Side-chain swaps in a minibinder against hydroxymethylpyrimidine/phosphomethylpyrimidine kinase

The target is hydroxymethylpyrimidine/phosphomethylpyrimidine kinase from Furfurilactobacillus.

Target sequence: MGNRYLQADLNTFSVKRVYGVTVLTSIFSDGEMSSKDGIVLSATSVDRQFGSILNGLHISSCKVGYLPNLDLITAVEQACRNQSVGPVVLDPILFDETGSPILDDTAFSKYVTDLIPLANVITPTIEEAEKIVGFEITSDDDVIHAANELRGIGVQNVLIKGSNEHQGRDNIRDYVLLEDGDDFWLTDKHAPFPQPSGKDDALSACITAELANGQKTENAIRTAKEFITDATRNVLQVGDSIESINFWS

Starting binder: GKRYSPRSFAMFFISDDGNAMIVTFSFTIDSDDEDDEDIADAATDAAIAQIRQAIDDYRRFRRRRR

Predicted structure:
Amino acid sequence: MGNRYLQADLNTFSVKRVYGVTVLTSIFSDGEMSSKDGIVLSATSVDRQFGSILNGLHISSCKVGYLPNLDLITAVEQACRNQSVGPVVLDPILFDETGSPILDDTAFSKYVTDLIPLANVITPTIEEAEKIVGFEITSDDDVIHAANELRGIGVQNVLIKGSNEHQGRDNIRDYVLLEDGDDFWLTDKHAPFPQPSGKDDALSACITAELANGQKTENAIRTAKEFITDATRNVLQVGDSIESINFWS
Amino acid sequence: GKRYSPRSFAMFFISDDGNAMIVTFSFTIDSDDEDDEDIADAATDAAIAQIRQAIDDYRRFRRRRR
């Protein structure tokens, strides 16, 4: 779990021919099993890191991932609101490894009210979408309803990620609702089982990279999904064990 | 000392003509400090140092293409 979020983002940047820099939000010691055992950096730290990036670079797009508390949500919200950061891809990491909520009620409310509306794309899992919209998702119609609720919160484009665990199906189906009202499903009828670690982090990072390269949102999503699907299949077809995604395929 | 590994909050930008500037950022903080605040300060300094190095590398890449 240590470098999972950061390492997948960095590997995606390397493959997509973008130059990436990061803002660090937390650390943990090697061998820790839970993200709750980490050391969270201060809002001042995040502000200093942002300042260093913006002093020397023009940001073409931005991925927002792990935000463990109200102070960091506020710092990031203010940075995205006050600075030219390009399109924002929000990966709403809302549950820890045990399935427990990361954010208390105050932080979660700020996340939904102030941060989600800043996003060009939000990429929740089904469980994360359930948390945000406040109802259980048990059917494709529920996924569509949740996507429309997310648009009602203010985000421009929605990608709700499916999973074998949640859908109980032979294949994973992701639902996309675009800001212009167009919608579609992205289906992989032969999705590998079990899924490689880091797949979800890599998908949102790849969307962010495609947006940095000037792609329109629909094409960024489609291209990212194709890339991750191909990378996932290459890892599983070369070996019999589950490995991290091969970003060089 | 203990080794600490980072978590991500990613920001990035595009090169001018799509040529690859493949950069992998990874750091580990080795610290003898026992105080979480001191460790967090060291992590902040390391992150800023990596940001500054990344900007310098990007600027050198851009100059060589001119």
């Amino acid at each position: 779990m240590g470098n999972r979020y950061l390492q997948a983002d960095l590997n995606t940047f390397s493959v997509k021919r973008v130059y990436g820099v990061t803002v660090l939000t937390s650390i943990f010691s090697d061998g820790e099993m839970s993200s709750k055992d980490g050391i969270v950096l201060s809002a001042t730290s995040v502000d200093r890191q942002f300042g260093s990036i913006l002093n020397g670079l023009h940001i073409s797009s931005c991925k927002v991932g792990y935000l463990p508390n109200l102070d960091l949500i506020t710092a990031v919200e203010q940075a995205c609101r006050n600075q030219s950061v390009g399109p924002v891809v929000l990966d709403p990491i809302l549950f820890d490894e045990t399935g427990s909520p990361i954010l208390d009620d105050t932080a979660f409310s700020k996340y939904v009210t102030d941060l989600i509306p800043l996003a060009n794309v939000i990429t929740p899992t089904i469980e994360e979408a359930e948390k945000i919209v406040g109802f259980e998702i048990t059917s494709d119609d529920d996924v569509i309803h949740a996507a429309n609720e997310l648009r009602g919160i203010g985000v421009q484009n929605v990608l709700i990620k499916g999973s074998n665990e949640h859908q109980g199906r032979d294949n994973i189906r992701d639902y996309v609702l675009l800001e212009d009202g167009d919608d579609f499903w992205l289906t992989d009828k032969h999705a590998p089982f079990p899924q490689p670690s880091g797949k979800d982090d890599a998908l949102s990072a790849c969307i962010t990279a495609e947006l940095a390269n000037g792609q329109k949102t629909e094409n960024a999503i489609r291209t990212a999904k194709e890339f991750i699907t191909d990378a996932t299949r290459n890892v599983l077809q070369v070996g019999d064990s589950i490995e991290s995604i091969n970003f060089w395929s | 000392g203990k080794r600490y590994s980072p978590r991500s909050f990613a920001m990035f930008f595009i090169s001018d003509d799509g040529n690859a500037m493949i950069v992998t950022f990874s750091f580990t903080i080795d610290s003898d400090d026992e105080d979480d605040e001191d460790i967090a300060d060291a992590a902040t300094d390391a992150a800023i140092a990596q940001i500054r190095q990344a900007i310098d590398d990007y600027r050198r890449f851009r100059r060589r293409r001119r």

All structures and outcomes described here are computed predictions, and none is a measurement of binding.

Round 1 makes R7N and F9L in the binder's strand, and the pair is predicted to be tolerated. Asn7 keeps the backbone hydrogen bond to target Ser26 but leaves Tyr5 and Ser35. Leu9 gives up the phenylalanine's packing against target Val23, Phe50, Val64 and Val76, and bonds to the Gly65 backbone instead. The contacts do not explain why these losses cost so little. The starting design remains the baseline.

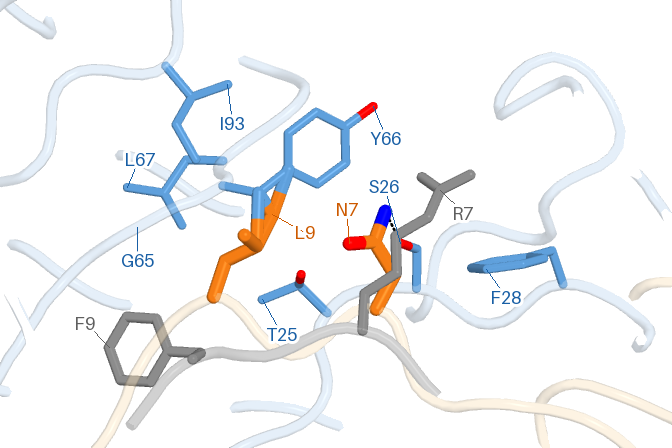
F9L and R7N near target Ser26, Phe28, Gly65 and Tyr66, with old side chains in gray, new ones in orange and target residues in blue. These views use one predicted model apiece and draw its polar contacts as dashes; the text follows the consensus of the predictions, so the two can differ.

Round 2 combines S5T, A10V and R59S, with no appreciable change in rank. Binder Thr5 keeps the backbone bond to target Phe28 but loses a hydrogen bond to Asp30. Val10 moves from target Phe13 and Lys63 to Val23, Val64 and Val76, suggesting that the strand can sit in more than one way. Helix residue Arg59 had only grazed the target. The swaps are dropped.

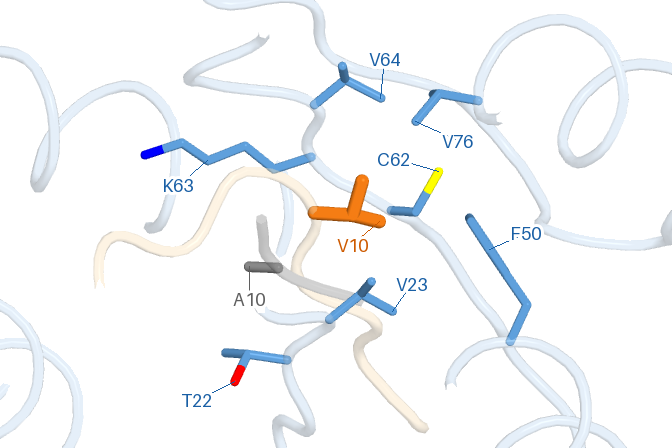
A10V with target Val23, Lys63, Val64 and Val76.

In round 3, F9S and F13L together rank higher. Binder Ser9 trades hydrophobic packing for hydrogen bonds with target Thr22, Thr25 and Tyr66. Phe13 had lain against target Tyr19, Leu57 and Ile59, whereas Leu13 bonds to the Val21 backbone and packs among Phe50, Ile53, Ile59 and Cys62, roughly where binder Met11 was. This part of the strand appears to slide by two residues, matching serine to polar partners and leucine to a nonpolar pocket. Both swaps enter the baseline.

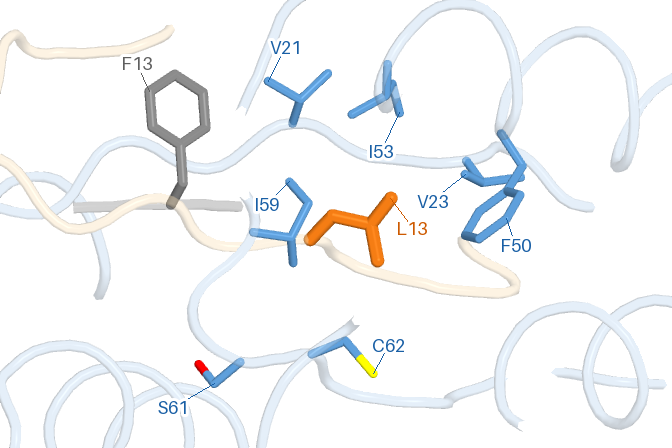
F13L with target Val21, Phe50, Ile53, Ile59 and Cys62, the old binder laid onto the new pose.

With S5W and I48G in round 4, predicted binding is much weaker. Binder Trp5 retains its contacts with target Phe28 and adds packing on Asp30. On the helix, Gly48 has no side chain to replace the isoleucine's contacts with target Arg48 and Gln49. Since glycine also tends to destabilize helices, it is the likelier cause, although the swaps are not tested apart. Neither is kept.

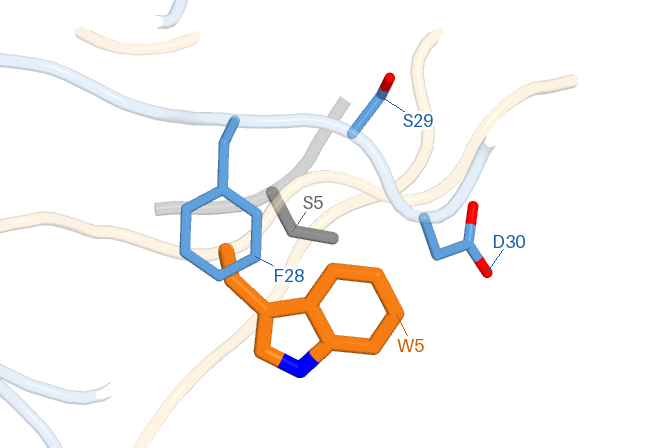
S5W beside target Phe28, Ser29 and Asp30.

Round 5 introduces K2R and I14D, and the design ranks lower. Binder Arg2 loses the lysine's salt bridge to target Glu32. Ile14 had packed on target Phe13, Val18, Ser61 and Ala212 and paired with the backbone of Ser60 and Ser61; Asp14 bonds only to the Tyr19 backbone. A carboxylate is probably a poor match for that largely nonpolar patch. The baseline stands.

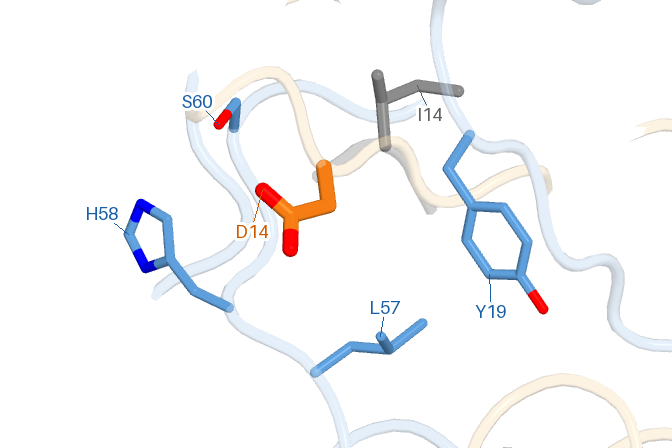
I14D near target Tyr19, Leu57, His58 and Ser60, the old binder laid onto the new pose.

Y4H, F12A and I51V, in round 6, are predicted to be severely damaging. Binder His4 gains a hydrogen bond to target Ser29 but no longer reaches Ile39. Ala12 loses the ring's packing on target Leu6, Thr22 and Lys63, and Val51 withdraws from Val21 and Gln49. Every side chain shrinks, so lost packing is a plausible shared cause. All are discarded.

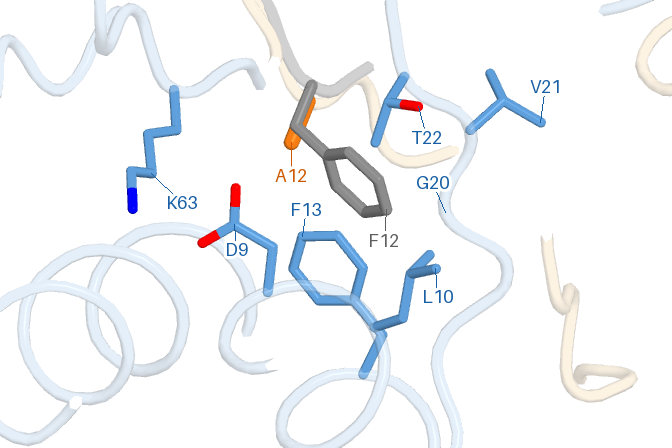
F12A with target Phe13, Thr22 and Lys63.

Round 7 pairs S5R with I51L and is predicted to be advantageous. Binder Arg5 preserves the contacts with target Phe28 and adds a salt bridge to Asp30. Leu51 still packs on target Val21, Gln49 and Ile53, though it leaves Ser52. The charge pair may help, as may leucine's greater preference for a helix. Both swaps are carried forward.

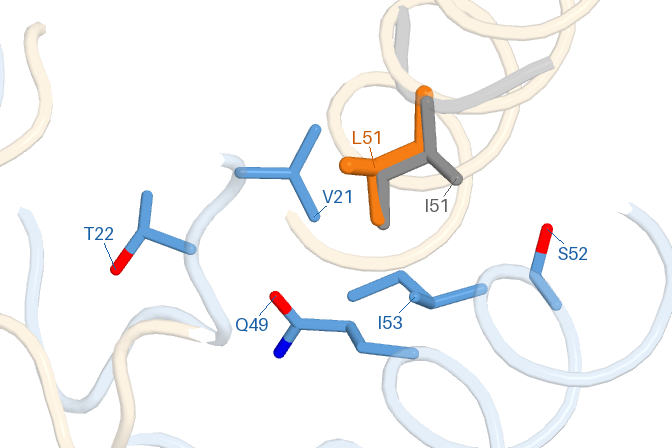
I51L with target Val21, Gln49, Ser52 and Ile53.

Round 8 makes A10M, F12M and A47M, and predicted binding is weaker. Binder Ala10 had touched the target through backbone bonds, while Met10 reaches into the pocket at target Phe50, Val64 and Val76. Met12 leaves the phenylalanine's site near target Leu6 and Phe13 for Phe50, Ile53 and Ile59. On the helix, Met47 adds packing on target Thr22, Leu24 and Gln49. The strand seems to slip out of its previous alignment, and binder Ser9 and Met11 lose backbone bonds. The baseline is unchanged.

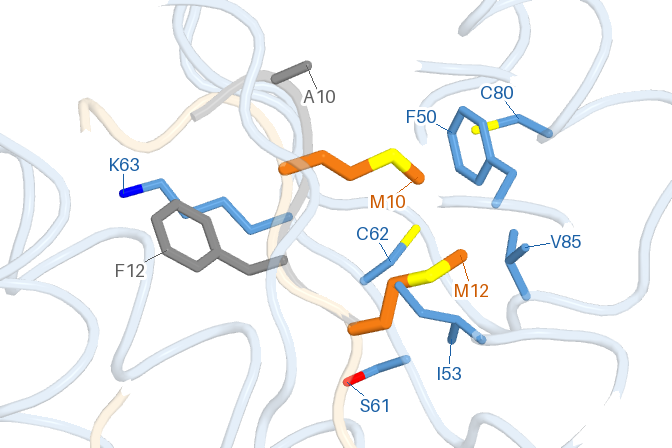
F12M and A10M with target Phe50, Ile53, Cys62 and Val85.

R5M and F12Y in round 9 leave the rank about level. Binder Met5 exchanges the salt bridge for packing on target Asp30 and Trp248. Tyr12 preserves the phenylalanine's contacts and adds a hydrogen bond to target Asp9, suggesting that the site accepts either ring. Neither swap is adopted.

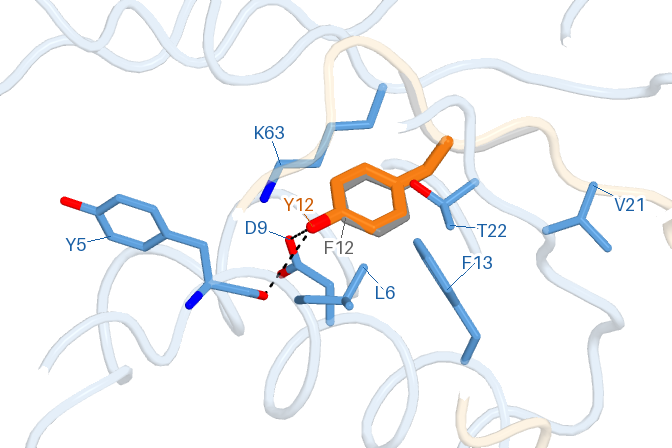
F12Y with target Leu6, Asp9, Phe13 and Lys63.

Round 10, with A10D and I14V, ranks far lower. Binder Asp10 bonds to target Thr25 but loses the alanine's backbone pairing with Val23 and Gly65, and nearby binder Ser8 loses its bonds to target Thr25 and Ser26. Val14 keeps its backbone pairing and its packing on target Val18 and Ala212, though it leaves Phe13. The greater disruption surrounds the aspartate, whose charge may be hard to bury there. Both swaps are set aside.

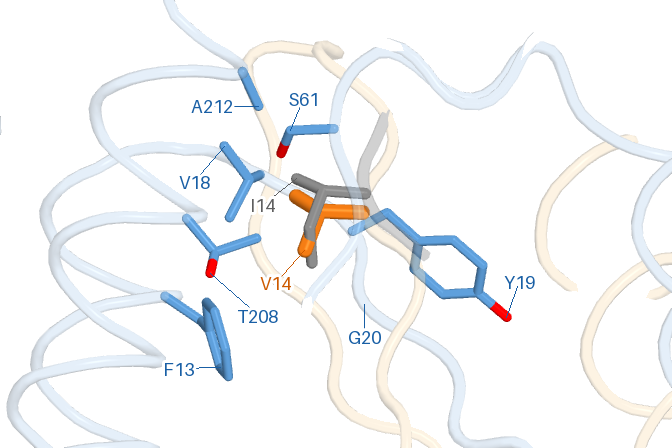
I14V with target Phe13, Val18, Ser61 and Ala212.

In round 11, R7G and A10D are predicted to be strongly damaging. Binder Gly7 keeps the backbone bond to target Ser26 but loses the arginine's packing on Ile27 and Phe28. Asp10 again bonds only to target Thr25, and binder Ser8 again loses backbone pairing. The recurrence points toward the aspartate, though glycine may also loosen the strand. The baseline holds.

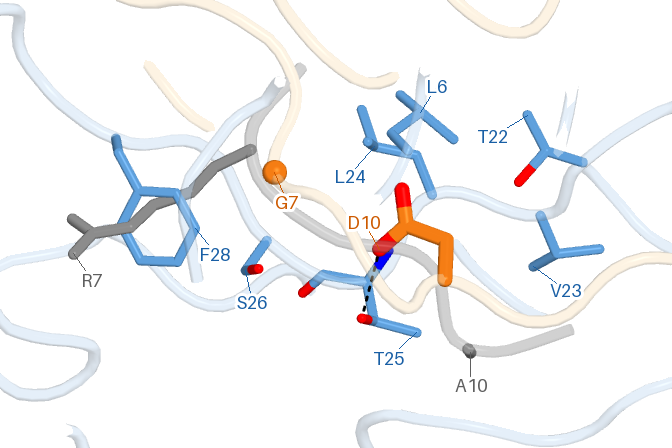
A10D and R7G with target Val23, Thr25, Ser26 and Phe28.

Round 12 brings R5T, D17S and I22L, which are predicted to be tolerated. Binder Thr5 retains only the backbone bond to target Phe28, while Arg7 gains a salt bridge to target Glu97. Loop positions 17 and 22 make at most glancing contact before and after. As in round 9, the salt bridge from position 5 appears dispensable. The swaps are not retained.

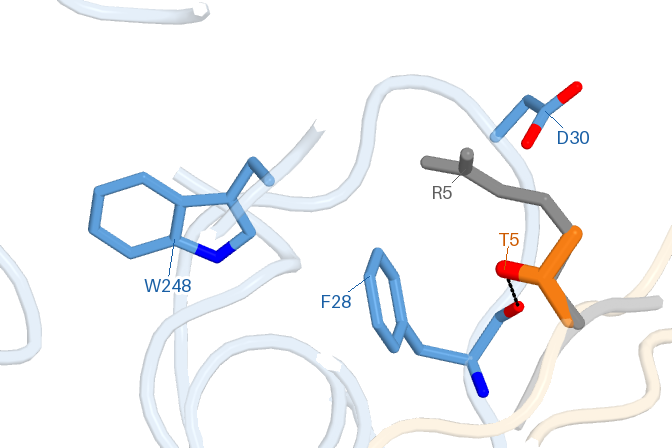
R5T near target Phe28, Asp30 and Trp248.

For Y4F, R7E and M11W in round 13, predicted binding is far weaker. Binder Phe4 packs as the tyrosine did, and Glu7 stays on target Phe28 while leaving Ile27 for Ser26 and Tyr66. Trp11 abandons the methionine's pocket at target Val23, Phe50 and Val76 and takes the site that binder Phe12 held, beside target Leu6, Asp9 and Phe13. The indole may be too bulky for the pocket, displacing the strand, and binder Ser8 loses bonds too. None is carried forward.

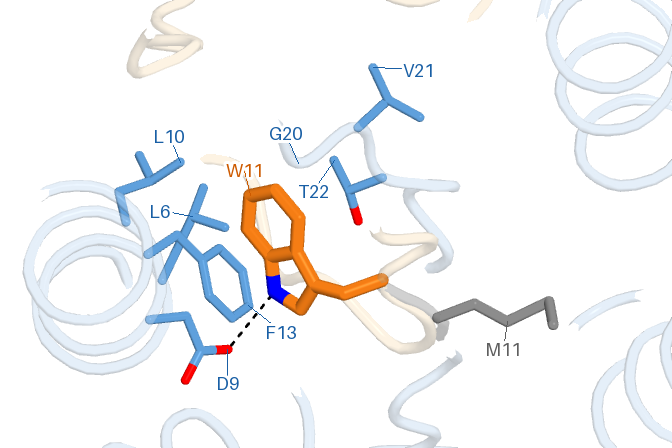
M11W with target Leu6, Asp9, Leu10 and Phe13.

Round 14 combines I14V, A20G and V23A, and the design ranks higher. Binder Val14 keeps its backbone pairing and packs on target Phe13, Val18, Thr208 and Ala212. In the loop, Gly20 still only brushes target Arg17, and Ala23 still rests on Tyr19. Binder Asn19, Met21 and Ile55 gain packing on target Arg17, Tyr19 and Leu57, respectively, so smaller side chains may let this region settle closer. The result also suggests that valine was not the main problem in round 10. All three swaps join the baseline.

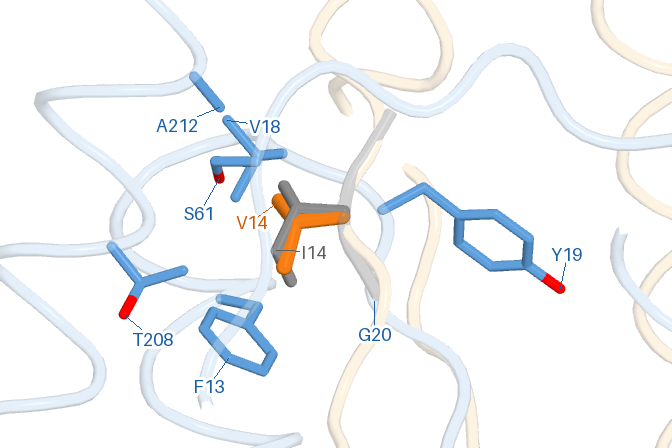
I14V with target Phe13, Val18, Thr208 and Ala212.

Round 15 makes A10D and F12L, and the design ranks much lower. Binder Asp10 crowds against target Thr25 and keeps the bond to Gly65, but loses the one to Val23, and binder Ser8 once more loses backbone pairing. Leu12 no longer reaches target Leu6 and Leu10. Aspartate at position 10 is never tested alone, but it accompanies a large drop each time. The swaps are rejected.

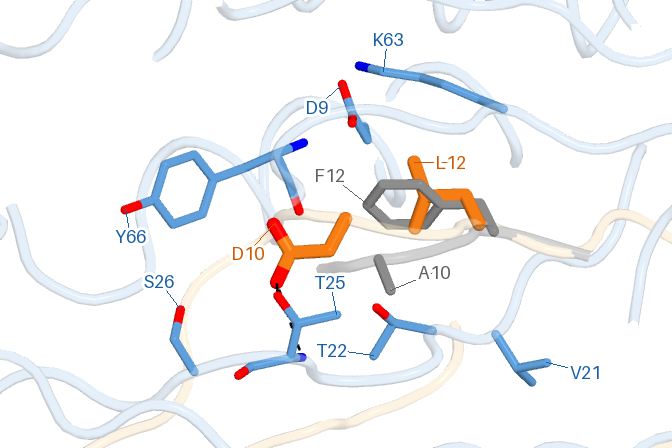
F12L and A10D with target Asp9, Thr22, Thr25 and Lys63.

The best design is that of round 14, carrying S5R, F9S, F13L, I14V, A20G, V23A and I51L. It ranks far higher than the start, and its interface is predicted with confidence.

Final binder: GKRYRPRSSAMFLVSDDGNGMIATFSFTIDSDDEDDEDIADAATDAAIAQLRQAIDDYRRFRRRRR

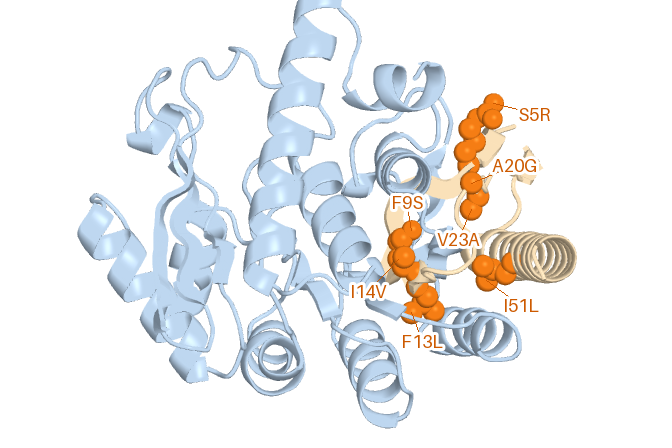
The whole final complex, with the target in pale blue, the binder in pale orange and side chains that differ from the start as orange spheres.

The predictions favor a binder strand that pairs by its backbone with target residues from Tyr19 to Asp30 on one side and from Ser60 to Tyr66 on the other. They favor small residues at binder positions 8 to 10, as in Ser8, Ser9 and Ala10, followed by hydrophobic side chains on alternating faces. Met11 and Leu13 fill the pocket around target Phe50, while an aromatic ring at 12 and valine at 14 lie against target Phe13. Binder Tyr4 and Arg7 cover target Ile27 and Phe28, and position 5 accepts several side chains. On the helix, the predictions favor Ile48 and Leu51 against target Gln49. Aspartate at 10 or 14, tryptophan at 11, a nonaromatic residue at 12 and glycine at 7 or 48 are best avoided, although each was assessed only alongside other swaps.